A binder for this site has to cover exposed hydrocarbon side chains while accommodating the charged groups that lie among them. The target is a tetratricopeptide repeat protein from Streptosporangiaceae, possibly a single domain of it, and its helices place leucine and isoleucine beside glutamate, aspartate and arginine.

Target sequence: GAARRMTTGVHTSGRAPLYEATLTSRERLLDPDHPHILSTRNSLAVAYQAAGRTGEAIRLHEATLRRREQTLGAEHPDALASGHNLAAAYEVAGRLDEAIQLYESTLAKCERLFEPGHTLIRSVRSKLERILSGSQ

The starting binder is a nanobody of 118 residues: QVQLVESGGGLVQAGGSLRLSCVVSGSTDNLFFMGWYRQAPGKQRELVAAIFSSGNTLYVDSVKGRFTISKDNAKKTVYLQMNSLKPEDTADYFCNLASRGRVRQNVWGQGTQVTVSS

Numbering runs sequentially along each chain and follows no antibody scheme. Every structure and outcome here is a model's prediction, and none comes from experiment. Each candidate makes one substitution in the baseline, the best design so far, whose three variable loops are called CDR1, CDR2 and CDR3.

## Candidate 1: S54T

S54T in the binder is expected to leave affinity for the target about intact. Ser54 in CDR2 hydrogen-bonds to target Glu104, and threonine, which also carries a hydroxyl, keeps that bond. Binder Phe32 gains packing against target Ile100, and binder Arg100 against target Gln101, without evident benefit. Serine stays.

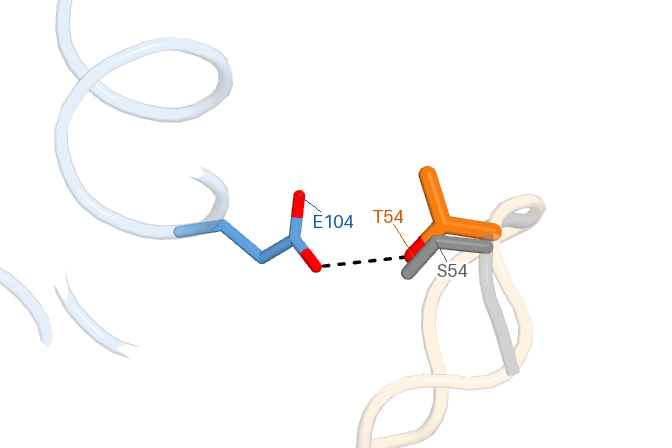
S54T beside target Glu104, with the old side chain in gray, the new one in orange and the target in blue. Throughout, dashed lines are the polar contacts of just the one model drawn; a bond that most other predictions lack is treated as absent in the text.

## Candidate 2: L58G

The model suggests that L58G leaves affinity far lower than before. Leu58 in CDR2 rests against target Arg125, Leu128 and Glu129. With glycine, the binder cannot be placed reliably, plausibly because removing the side chain leaves that patch uncovered.

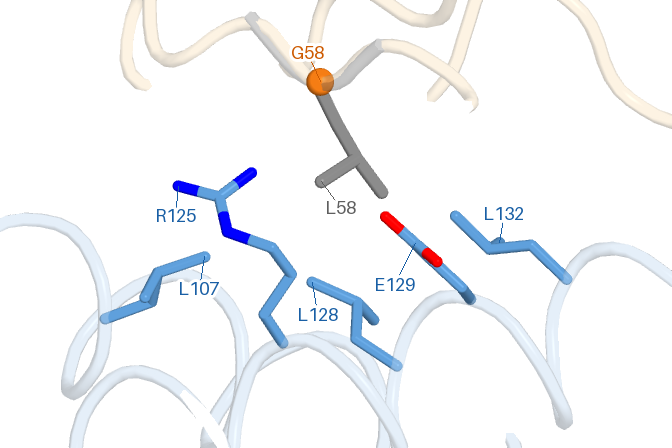
L58G laid onto the baseline pose, with target Leu107, Arg125, Leu128, Glu129 and Leu132.

## Candidate 3: F52L

F52L seems to diminish predicted affinity sharply. The ring of Phe52 in CDR2 lies against target Glu104, whereas the leucine variant has no dependable pose. Both residues are hydrophobic, so the ring's size or flat face may be what matters.

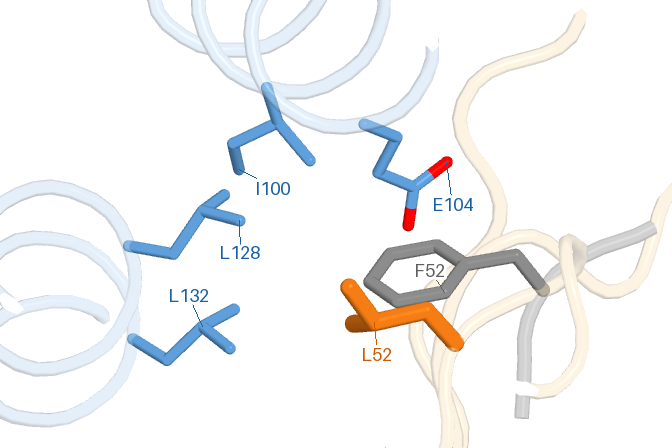
F52L with target Ile100, Glu104, Leu128 and Leu132.

## Candidate 4: L58Y

After L58Y, the computed affinity is lower. The baseline's contacts with target Arg125, Leu128 and Glu129 give way to an uncertain arrangement. Since glycine also loses ground, this position probably needs a particular fit that bulk alone cannot supply.

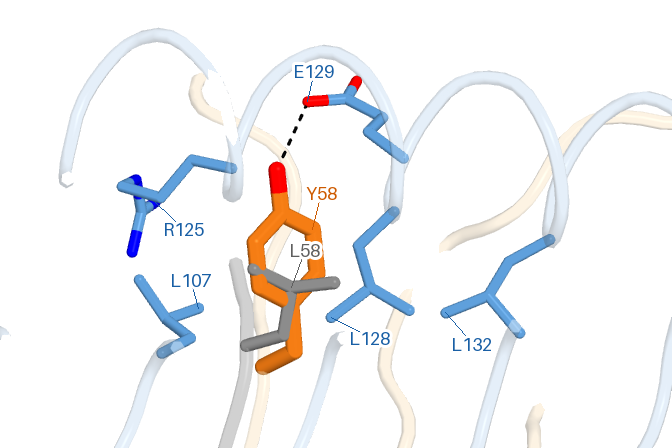
L58Y with target Leu107, Arg125, Leu128, Glu129 and Leu132.

## Candidate 5: R100Y

From what the model says, R100Y likely diminishes binding. Arg100 in CDR3 leans on target Asp97 and hydrogen-bonds to target Gln101. The variant's placement is unresolved, but losing a flexible, positive side chain beside an acidic residue is a reasonable explanation.

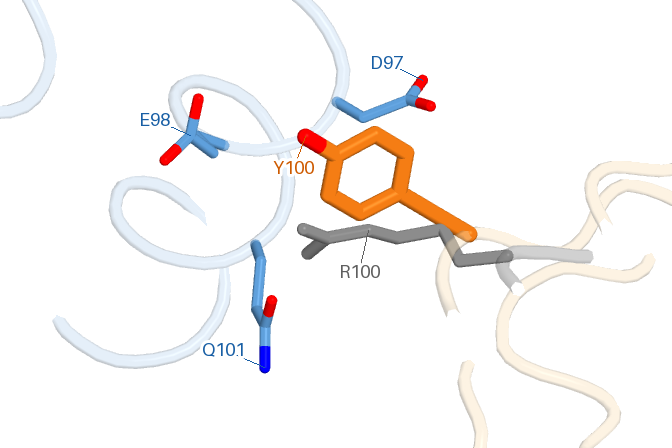
R100Y laid onto the baseline pose, with target Asp97, Glu98 and Gln101.

## Candidate 6: A50W

A50W in the binder is expected to lower affinity greatly. Ala50 in CDR2 only grazes target Leu132, and with tryptophan no convincing complex emerges. A light contact need not mean spare room, and the indole is probably too large for this space.

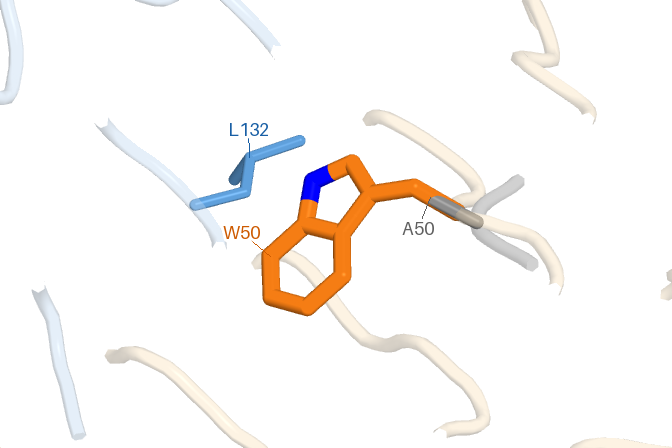
A50W beside target Leu132.

## Candidate 7: N56R

The model suggests that N56R leaves affinity lower than before. Asn56 in CDR2 both touches and hydrogen-bonds to target Glu104. Arginine offers a complementary charge, yet yields no trustworthy pose, perhaps because it is too long for so close a partner.

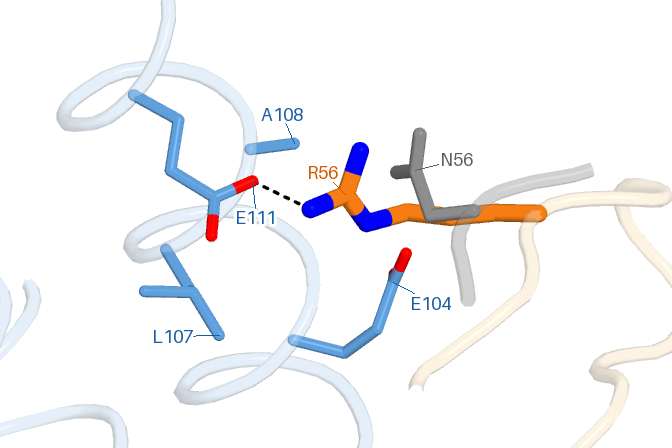
N56R with target Glu104, Leu107, Ala108 and Glu111.

## Candidate 8: F52I

F52I seems to diminish modelled affinity severely. The binder loses the ring that meets target Glu104, and its docking becomes uncertain. Isoleucine branches differently from leucine but fares similarly, which supports the inference that the ring itself counts.

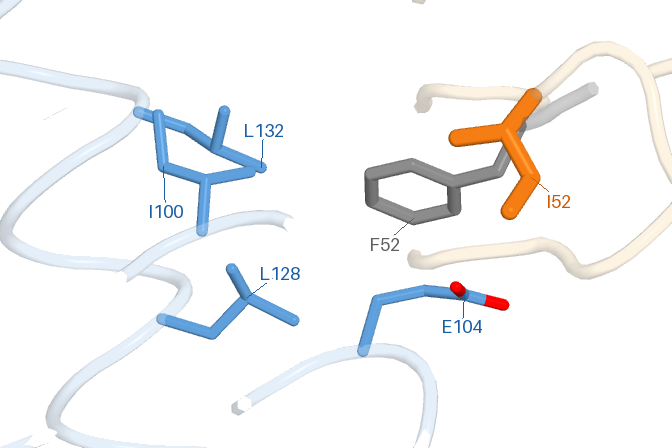
F52I laid onto the baseline pose, with target Ile100, Glu104, Leu128 and Leu132.

## Candidate 9: F32W

After F32W, the predicted affinity is about the same. Phe32 in CDR1 sits against target Asp97, while tryptophan meets target Ile100 instead, and binder Arg100 adds packing with target Gln101. The larger ring appears to trade one contact for another, and it is not kept.

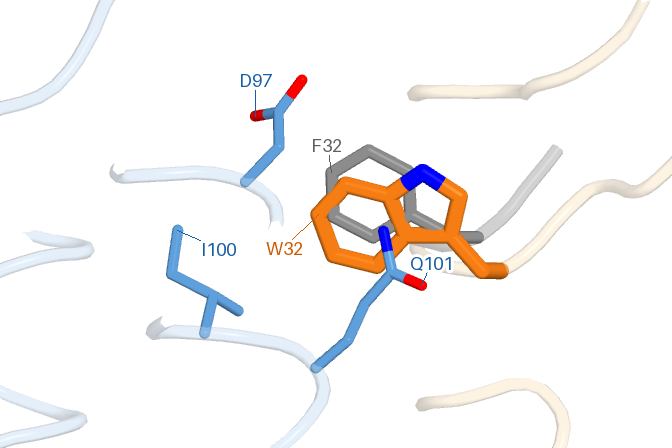
F32W with target Asp97, Ile100 and Gln101.

## Candidate 10: F52M

From what the model says, F52M likely weakens binding a great deal. With methionine replacing the ring beside target Glu104, there is no settled pose. A flexible hydrophobic chain apparently imitates phenylalanine no better than a branched one does.

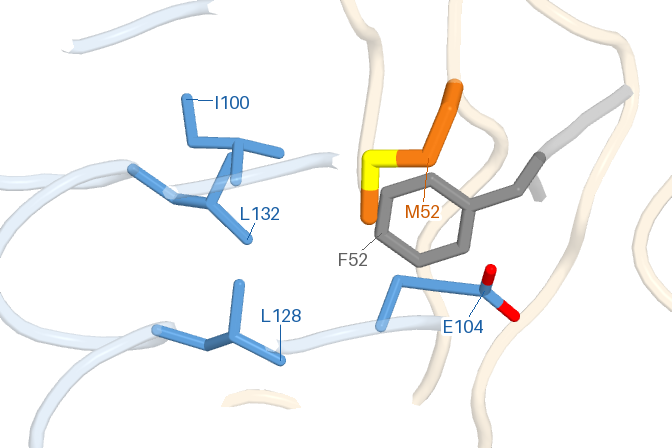
F52M with target Ile100, Glu104, Leu128 and Leu132.

## Candidate 11: F32L

F32L in the binder is expected to raise affinity greatly. Leucine keeps the contact with target Asp97 and adds target Gln101. Meanwhile, binder Phe52 gains packing against target Ile100, Leu128 and Leu132. The smaller residue may let that ring settle onto the hydrophobic patch in a way that neither aromatic residue at position 32 allows. F32L joins the baseline.

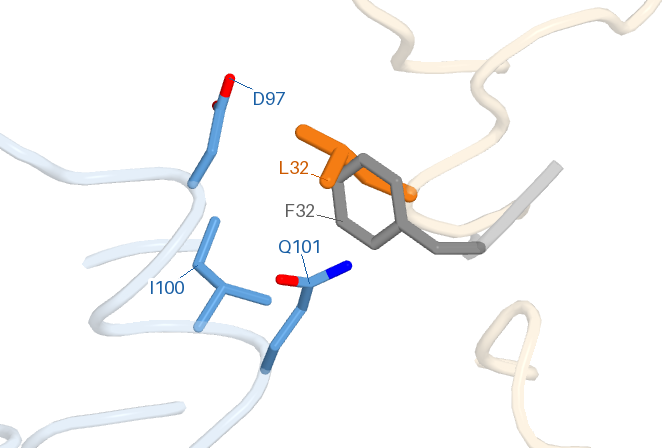
F32L with target Asp97, Ile100 and Gln101.

## Candidate 12: N56T

The model suggests that N56T leaves affinity roughly where it was. Threonine exchanges the hydrogen bond to target Glu104 for contact with target Leu107, and binder Val60 meets target Glu129. Target Arg125 loses its bond to the backbone of binder Tyr59, but also escapes the like charge of binder Lys64. These changes may cancel, and Asn56 stays.

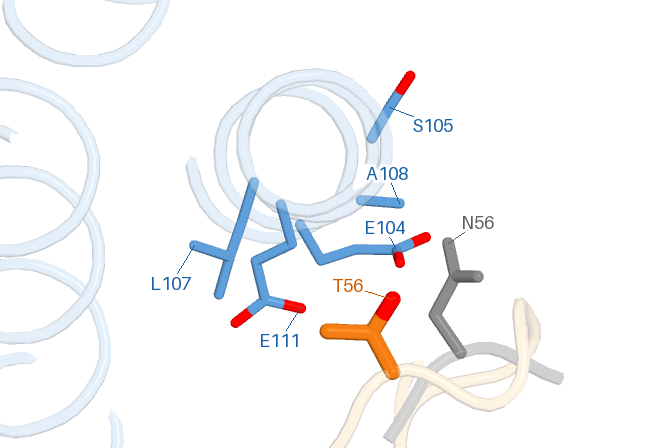
N56T with target Glu104, Ser105, Leu107, Ala108 and Glu111.

## Candidate 13: S54N

S54N seems to diminish predicted affinity. Both serine and asparagine hydrogen-bond to target Glu104, so the contacts do not explain the loss. A short hydroxyl side chain may simply fit better than an amide.

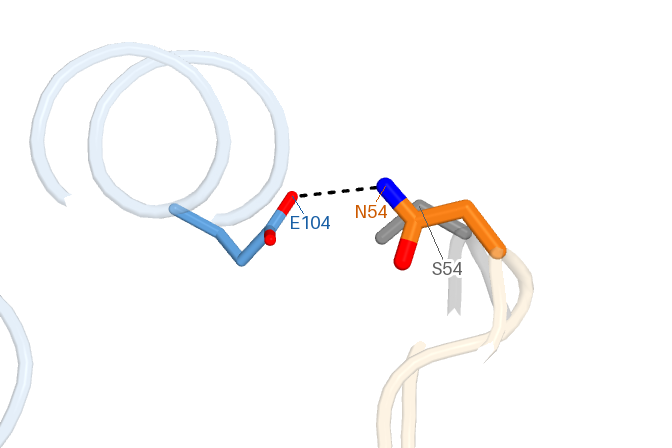
S54N beside target Glu104.

## Candidate 14: L58T

After L58T, the computed affinity is lower. Where leucine packs against target Arg125, Leu128 and Glu129, threonine only brushes these residues, along with Leu107 and Leu132. The backbone bond from binder Tyr59 to target Arg125 also disappears. Threonine is probably too short and polar to fill leucine's place.

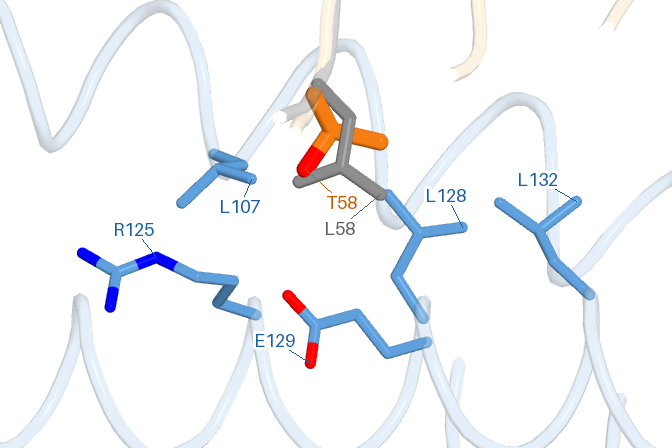
L58T with target Leu107, Arg125, Leu128, Glu129 and Leu132.

## Candidate 15: Y59F

From what the model says, Y59F likely has little effect on binding. This CDR2 residue hydrogen-bonds to target Arg125 through its backbone both before and after, which would explain why the ring's hydroxyl is dispensable. The baseline keeps tyrosine.

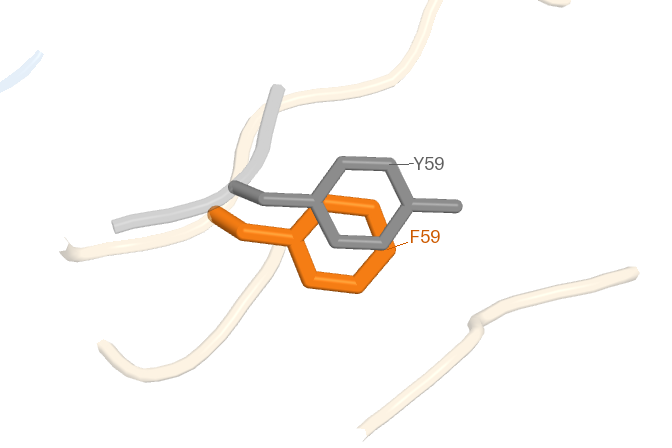
Y59F, with no target residue near enough to be drawn.

## Candidate 16: A50P

A50P in the binder is expected to leave affinity essentially intact. Proline turns a glancing contact with target Leu132 into packing, and binder Asn56 packs against target Glu104, but binder Leu58 loses its packing with target Arg125. A compact ring seems to fit where tryptophan does not, though with no net gain, so alanine remains.

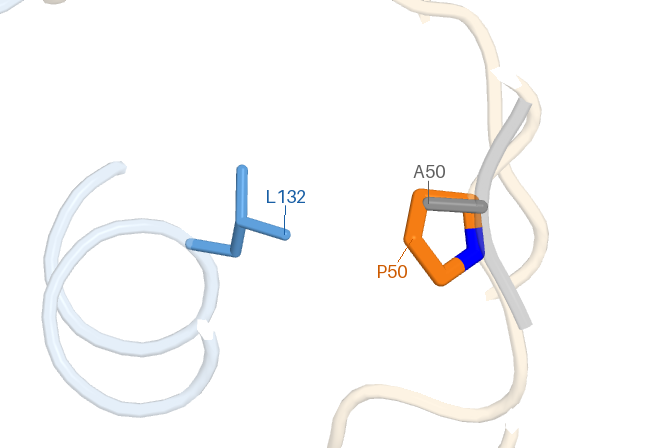
A50P beside target Leu132.

## Candidate 17: N106S

The model suggests that N106S leaves affinity higher than before. Asn106 in CDR3 hydrogen-bonds to the backbone of target Ser135, whereas serine makes no lasting contact with the target. Elsewhere in the loop, the backbone of Gly101 now bonds to target Asp97, Val103 covers target Leu96 and Ile100, and Arg100 stops packing against Asp97. Releasing one bond may free the loop to lie more favorably. N106S joins the baseline.

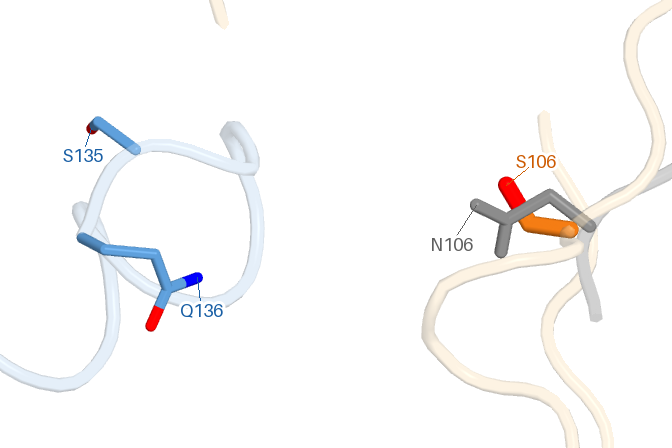
N106S with target Ser135 and Gln136.

## Candidate 18: S54T

S54T, now made alongside F32L and N106S, seems to leave predicted affinity about intact. Threonine keeps the hydrogen bond to target Glu104 and adds packing against it. The extra methyl group again appears merely tolerated, and serine stays.

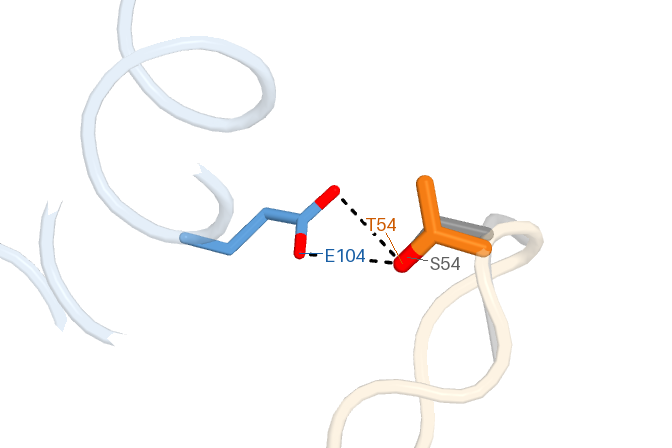
S54T beside target Glu104.

## What the predictions favor

The best design carries F32L and N106S. Its modelled interface is confident, and it is predicted to bind far better than the starting nanobody.

Final sequence: QVQLVESGGGLVQAGGSLRLSCVVSGSTDNLLFMGWYRQAPGKQRELVAAIFSSGNTLYVDSVKGRFTISKDNAKKTVYLQMNSLKPEDTADYFCNLASRGRVRQSVWGQGTQVTVSS

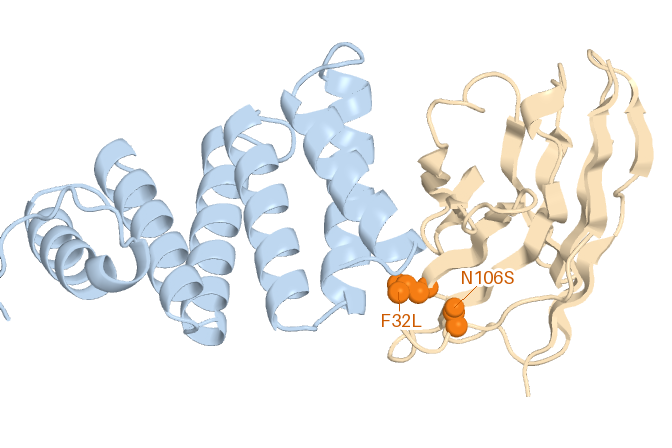
The whole final complex, with the target in pale blue, the binder in pale orange and the side chains changed by F32L and N106S as orange spheres.

The predictions favor a closely fitted hydrophobic center over target Ile100, Leu128 and Leu132. Binder Phe52 reaches all of these and appears to need its aromatic ring. Position 58 favors leucine against target Leu128, and position 50 a compact residue such as alanine or proline. Binder Phe33, Tyr37 and Leu47 also surround target Leu132, although no candidate varies them.

Around that center, short polar side chains suit target Glu104. The binder does best with a hydroxyl at position 54 and accepts asparagine at 56, or threonine leaning toward target Leu107. Near target Leu96, Asp97 and Gln101, the model favors leucine at binder position 32 and a CDR3 that engages through Gly101 and Val103, as it does with serine at 106. Binder Asp61 and Lys64 add salt bridges to target Arg125 and Glu111 respectively, whose value is untested.

The predictions argue against replacing the binder's Phe52 with a nonaromatic chain, shrinking Leu58 or making it tyrosine, and crowding position 50. They also disfavor asparagine at 54, arginine at 56 and, at least in the starting design, tyrosine at 100. What they favor is an intact hydrophobic center, with smaller side chains at positions 32 and 106 that seem to let other binder residues pack more fully.